# Reading a minibinder's interface with an Erwinia exported protein

The target is an exported protein from Erwinia, or possibly one domain of it. Its site is mostly helical, with a few loop residues.

Target sequence: MKKFALFLISVTALTVSQFARAEENCSSKTISWEVDNCSVRNKDATEAILNKEYSAAKKRIEEEYKSDSSIVKFQLKTLLETQRNWLKYREGQCKMEASLADEDSSAHLGMVSICINKLDKQRIAQFKEMPYG

Starting binder, with 70 residues and three helices: SDEFKGLSKEELEELLALTKAQLAVYEAGAAALEAMDDDSYRFQSKDLAKHAVKVSTDVVEILEEALASQ

The two are predicted to dock like this:
Amino acid sequence: MKKFALFLISVTALTVSQFARAEENCSSKTISWEVDNCSVRNKDATEAILNKEYSAAKKRIEEEYKSDSSIVKFQLKTLLETQRNWLKYREGQCKMEASLADEDSSAHLGMVSICINKLDKQRIAQFKEMPYG
Amino acid sequence: SDEFKGLSKEELEELLALTKAQLAVYEAGAAALEAMDDDSYRFQSKDLAKHAVKVSTDVVEILEEALASQ
Repeated sequence: MKKFALFLISVTALTVSQFARAEENCSSKTISWEVDNCSVRNKDATEAILNKEYSAAKKRIEEEYKSDSSIVKFQLKTLLETQRNWLKYREGQCKMEASLADEDSSAHLGMVSICINKLDKQRIAQFKEMPYG
Repeated sequence: SDEFKGLSKEELEELLALTKAQLAVYEAGAAALEAMDDDSYRFQSKDLAKHAVKVSTDVVEILEEALASQ
């Protein structure tokens, strides 16, 4: 009974993670793989929110400037370019932050995931401020 | 591998089931990213997704070996 209930809760939590479930406390895990895996799950949930908020920002920009197609084109082109550049920045930064761990280890995966989770939250906040006027 | 020493059969079985469930999620995510355009803002996640699949697969194998030795 308990094992089936815990299994069902885990599966449900994984499927709901796309829709803004609460961030897990990874420090409560006692096995290093569980800590690293928890960090990956938190990063995946935040990245799903990042993608959603990027799309929402695009729609708000389109609505705000709908009377001037040249402003819409400029804003959407610039948003895409800055997002591609930001992803390159995120990759380099998180590579630096995770550099002490062996690149093919679960520890490295965990450290990169913690870094991505942090930077995604900052970028989400920026998207939520768009459009600027 | 040593971090799984001292776990009961029941604890290993539970951890294996959870790890397999997470591996299935990582496999689906990696497949979805592989289908995306390389120029999308999601592109840099492909390498990390492949790494998560690899590490999770290795952990499944270690847990299965530990259970077989019970």

The site includes target Ile31, Trp33 and Asn37, a patch around Tyr54 and Leu87, and a hydrophobic stretch at Leu109 and Val112. All structures and outcomes here are computed predictions, and none comes from an experiment.

Each design mutates the template, meaning the best binder so far, and is compared with it. Residues belong to the binder unless marked as the target's.

## Facing target Ile31 and Trp33

Q: Ser56 in helix 3 rests against target Trp33. What does S56T do?

A: The prediction is about level, and the template stays. Despite its extra methyl group, Thr56 only grazes the ring.

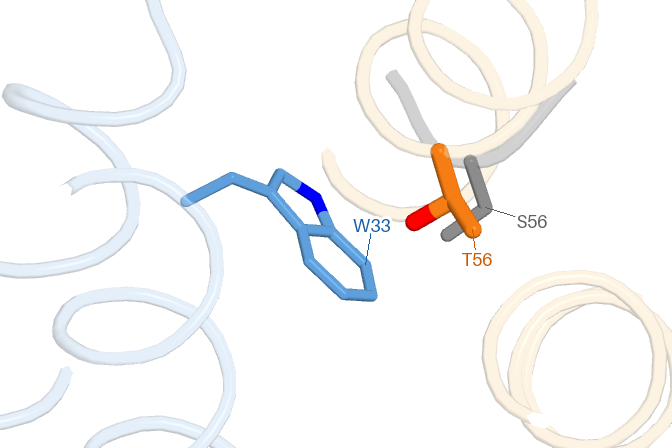
S56T beside target Trp33, with the old side chain gray, the new one orange and the target blue. These views use one predicted model apiece and draw its polar contacts as dashes; the text counts only contacts that most of the models share.

Q: Loop residue Leu7 lies against target Ile31, while Glu14 in helix 2 has no steady partner. How does L7V+E14L fare?

A: It is a predicted loss, with no reliable placement of the binder. Valine may be too short to reach target Ile31, but either mutation could be responsible.

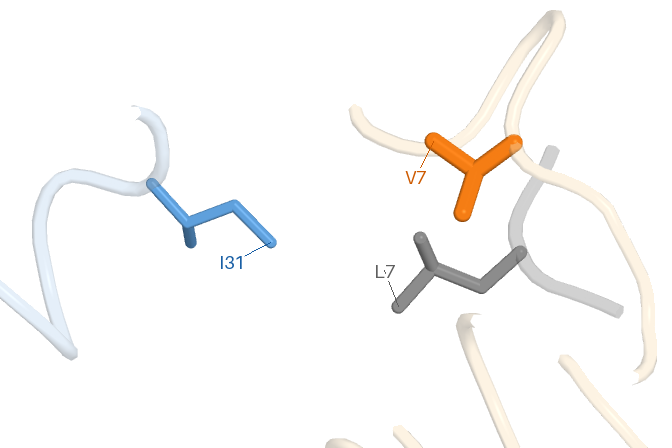
L7V beside target Ile31.

Q: Thr19 in helix 2 just brushes target Trp33. What happens with T19L?

A: The modelled interface deteriorates sharply, and the binder cannot be placed with confidence. Leucine may be too bulky here, and it lacks threonine's hydroxyl.

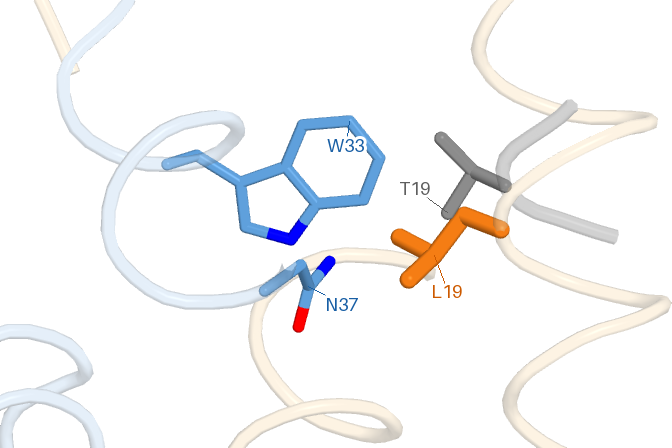
T19L with target Trp33 and Asn37.

Q: What about T19R, at that same light contact with target Trp33?

A: This is another large predicted loss, again without a dependable arrangement. Greasy and charged replacements both fail, suggesting that the position needs something small.

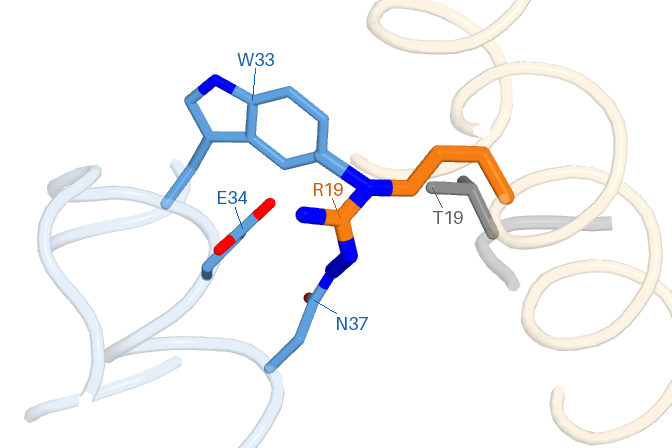
T19R with target Trp33, Glu34 and Asn37.

## The second loop and helix 3

Q: Loop residue Tyr41 leans on target Tyr54. What does Y41E change?

A: It brings a predicted gain and becomes the template. Glu41 still meets target Tyr54, adds target Leu80 and forms a salt bridge with target Lys58. Pairing charges while keeping the packing probably explains the gain.

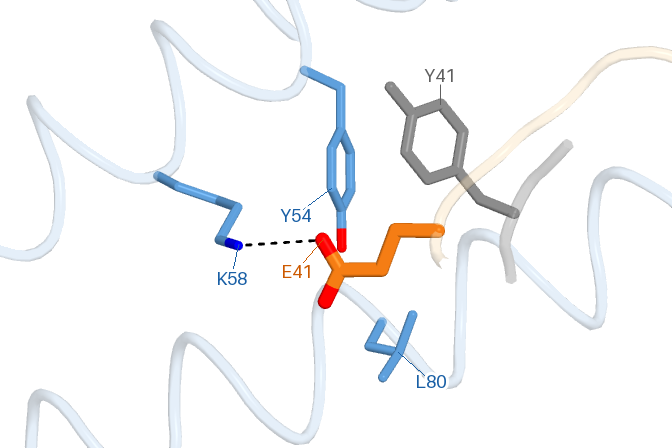
Y41E with target Tyr54, Lys58 and Leu80, the old binder superimposed on the new pose.

Q: Ser56 still touches target Trp33. How does S56T do on this template?

A: The prediction hardly moves, so serine stays. Thr56 sits against the ring, but Thr19 loses the hydrogen bond it makes to target Trp33 in the template.

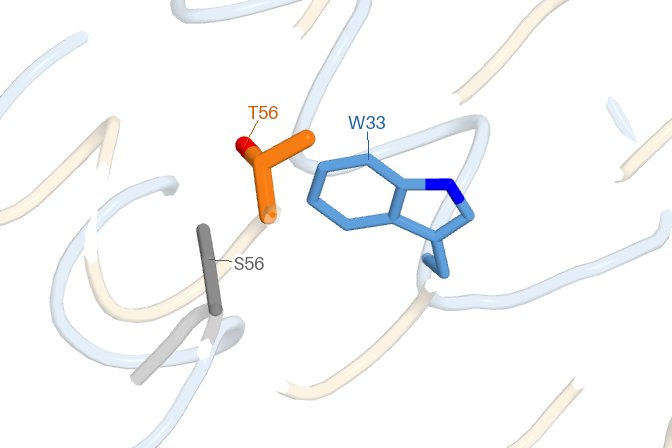
S56T beside target Trp33.

Q: Loop residue Phe43 nestles among target Tyr54, Gln83 and Leu87, and its backbone hydrogen-bonds to target Arg90. What comes of F43H?

A: A large predicted loss follows, leaving the binder's position uncertain. Histidine is smaller and more polar, and likely fills this partly hydrophobic patch poorly.

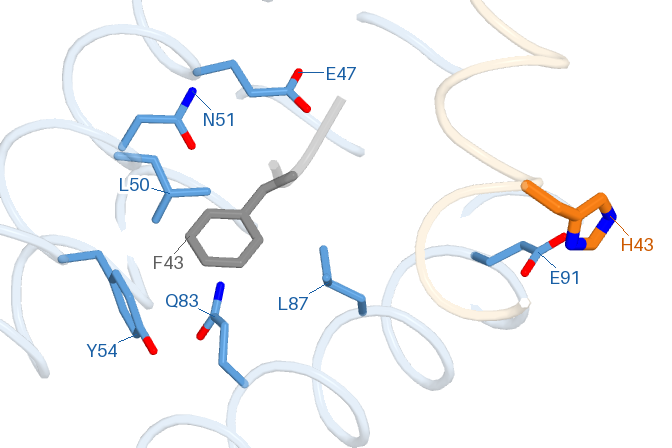
F43H, superimposed on the earlier pose, with target Glu47, Leu50, Asn51, Tyr54, Gln83, Leu87 and Glu91.

## Along helix 2

Q: Leu18 has no lasting contact with the target. Does L18K matter?

A: The modelled interface improves, and the mutation is carried forward. Lys18 only skims target Glu34, while the backbone of Asp39 loses a hydrogen bond to target Arg84. Attraction between opposite charges may help, though the contacts alone do not explain the result.

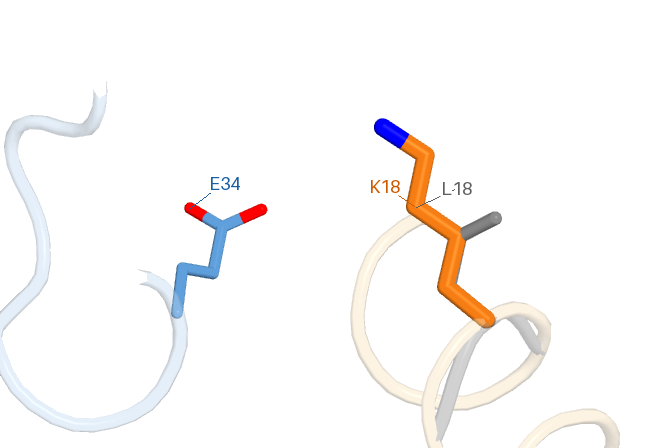
L18K near target Glu34, the old binder superimposed on the new pose.

Q: Tyr26 hydrogen-bonds to target Asn37 and presses against both it and target Val40. What does Y26S do?

A: The result is a predicted loss. Ser26 has no steady contact, Gln22 shifts from target Arg41 to Asn37, and Leu48 and Ser56 lose their packing with target Leu109 and Trp33, respectively. Serine keeps a hydroxyl but apparently lacks the reach.

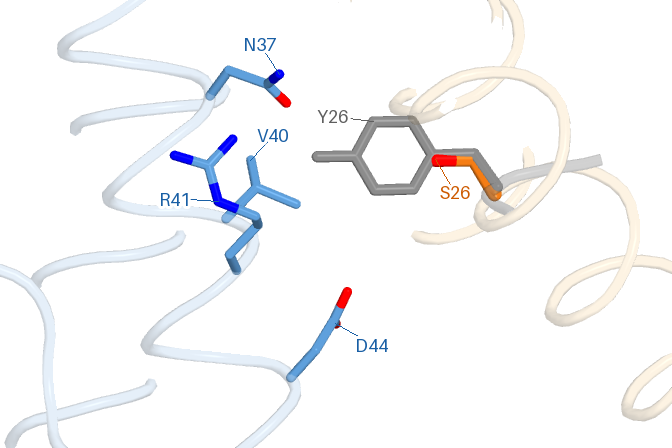
Y26S with target Asn37, Val40, Arg41 and Asp44.

Q: Ala32 makes no consistent target contact. How does A32H fare?

A: The modelled interface is essentially unchanged, and the template stands. His32 finds no partner either, which probably accounts for it.

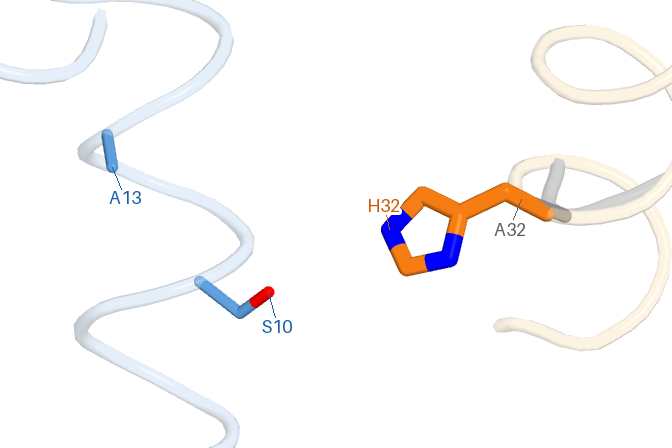
A32H with target Ser10 and Ala13.

## Helix 3 and its neighbours

Q: Ser56 and Val59 both lie against target Trp33. What happens with S56E+V59F?

A: The modelled interface deteriorates badly. Glu56 hydrogen-bonds to target Asn37 and Phe59 meets target Trp33, but the binder shifts, separating Phe4 from target Ile31 and Thr19 from target Trp33. Either larger side chain could be crowding the tryptophan.

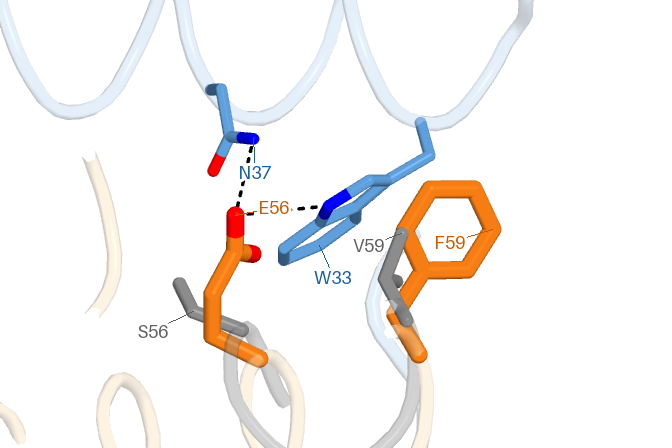
S56E+V59F with target Trp33 and Asn37.

Q: Tyr26 engages target Asn37 and Val40, while Val55 touches target Trp33, Ser106 and Leu109. What about Y26L+V55H?

A: The predicted loss is large. Leu26 merely brushes target Val40 and Asp44, and His55 contacts target Trp33, Ser105 and Leu109. Phe4 leaves target Ile31, while Thr19 and His51 lose hydrogen bonds to target Trp33 and the Glu103 backbone. Removing tyrosine plausibly contributes, though the mutations' effects cannot be separated.

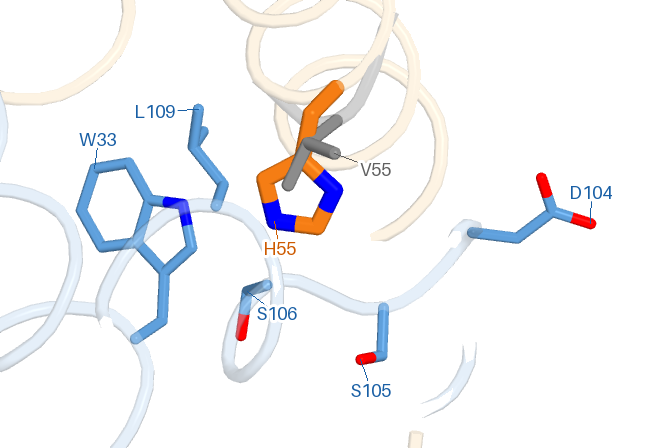
V55H with target Trp33, Asp104, Ser105, Ser106 and Leu109.

Q: Ala52 sits against target Leu109. What does A52T bring?

A: A predicted gain makes this the template. Thr52 keeps the contact, while Leu48 and His51 release target Leu109 and Phe4 releases target Ile31. Threonine may fill the space better, but the contacts offer no clear explanation.

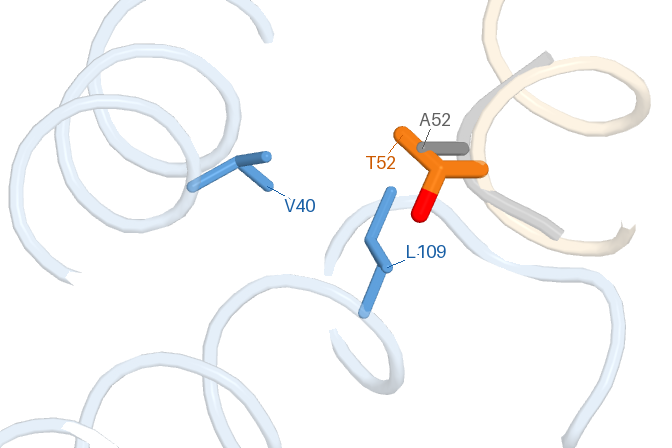
A52T with target Val40 and Leu109.

Q: Lys54 grazes target Asp104. How does K54Q compare?

A: The prediction holds steady, and lysine is kept. Gln54 has no stable partner, and Phe43 loses contact with target Asn51. The charge pairing at position 54 seems to contribute little.

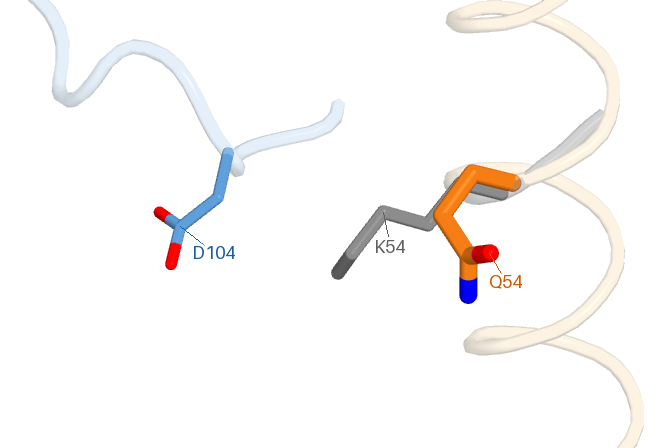
K54Q near target Asp104.

Q: Leu48 rests on target Val112. What follows from L48I?

A: There is no clear predicted change, so the template remains. Ile48 keeps that contact, His51 regains target Leu109, and Phe43 loses target Asn51. Either hydrophobic isomer appears to fit.

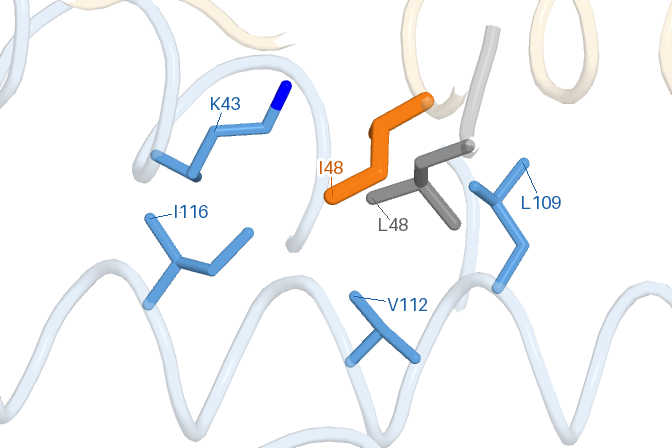
L48I with target Lys43, Leu109, Val112 and Ile116.

## Where helices 2 and 3 meet the target

Q: Gln22 lies along target Arg41, and Ser56 against target Trp33. What does Q22S+S56T do?

A: The modelled interface improves, and both mutations enter the template. Ser22 hydrogen-bonds to target Asn37, while Thr56 packs against target Trp33. The new bond is a plausible cause, since S56T was neutral on earlier templates, but Q22S is never tested alone.

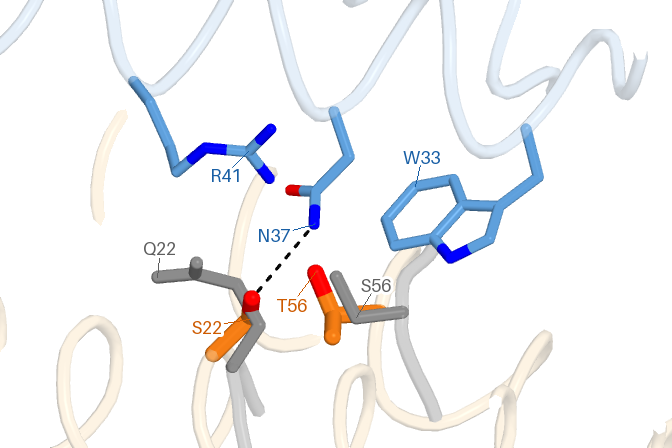
Q22S+S56T with target Trp33, Asn37 and Arg41.

Q: Val59 touches target Trp33, and Ala66, farther along helix 3, has no steady partner. How does V59I+A66L fare?

A: It is a predicted draw, and neither mutation is kept. Ile59 stays on target Trp33, now joined by Phe4, while Leu66 remains unengaged. A little extra bulk at position 59 seems tolerable.

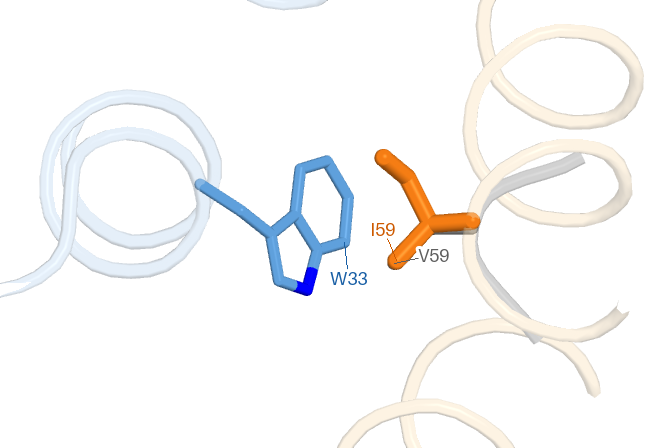
V59I beside target Trp33.

Q: Tyr26 meets target Asn37 and Val40, and Thr52 meets target Leu109. What happens with Y26Q+T52M?

A: The modelled interface deteriorates. Met52 reaches target Val40 as well as Leu109, but Gln26 only skims target Asn37 and Val40, and the Gln44 backbone loses its hydrogen bond to target Glu47. The missing tyrosine is a likely cause, although methionine may share responsibility.

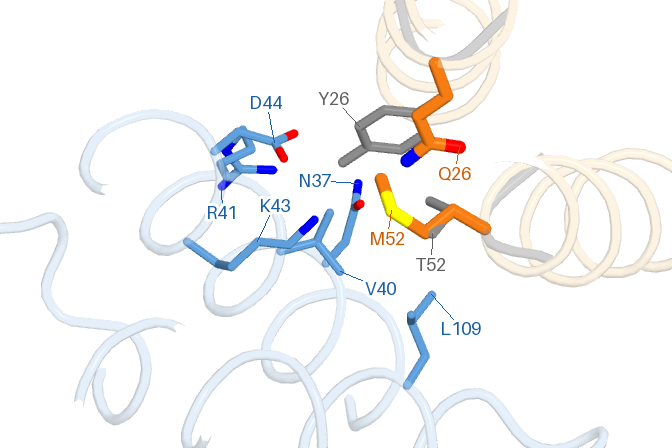
Y26Q+T52M with target Asn37, Val40, Arg41, Lys43, Asp44 and Leu109.

Q: With Val59 lying against target Trp33, what does V59F do alone?

A: It produces a large predicted loss. Phe59 still touches the tryptophan, but Leu7 leaves target Ile31, and Thr19 and Gln44 lose their hydrogen bonds to target Trp33 and Glu47. The ring is probably too large to fit without disturbing other contacts.

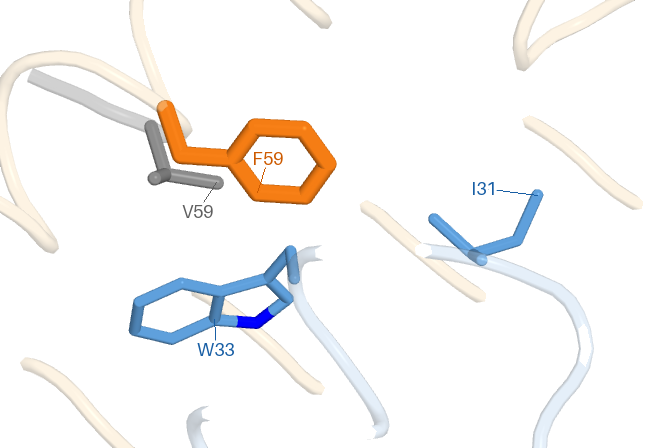
V59F with target Ile31 and Trp33.

## The whole interface

The best design carries L18K+Q22S+Y41E+A52T+S56T. It shows a large predicted gain over the start, with a confidently modelled interface.

Final sequence: SDEFKGLSKEELEELLAKTKASLAVYEAGAAALEAMDDDSERFQSKDLAKHTVKVTTDVVEILEEALASQ

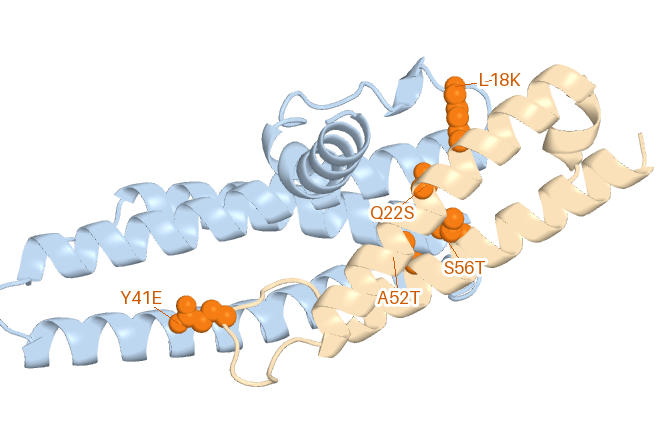
The final complex, with the target pale blue, the binder pale orange and side chains that differ from the start as orange spheres.

Around target Trp33, the predictions favor compact side chains: threonine at binder position 19, serine or threonine at 56, and valine or isoleucine at 59. Beside them, Ser22 and Tyr26 supply hydrogen bonds to target Asn37, and the tyrosine ring also covers target Val40.

In the second loop, they favor aromatic Phe43 against target Tyr54 and Leu87, and acidic Glu41 opposite target Lys58. Elsewhere they prefer lysine at 18 near target Glu34 and threonine at 52 on target Leu109, and accept leucine or isoleucine at 48 on target Val112.

The changes to avoid, by these predictions, are large side chains at binder position 19, phenylalanine at 59, histidine at 43 and the removal of Tyr26.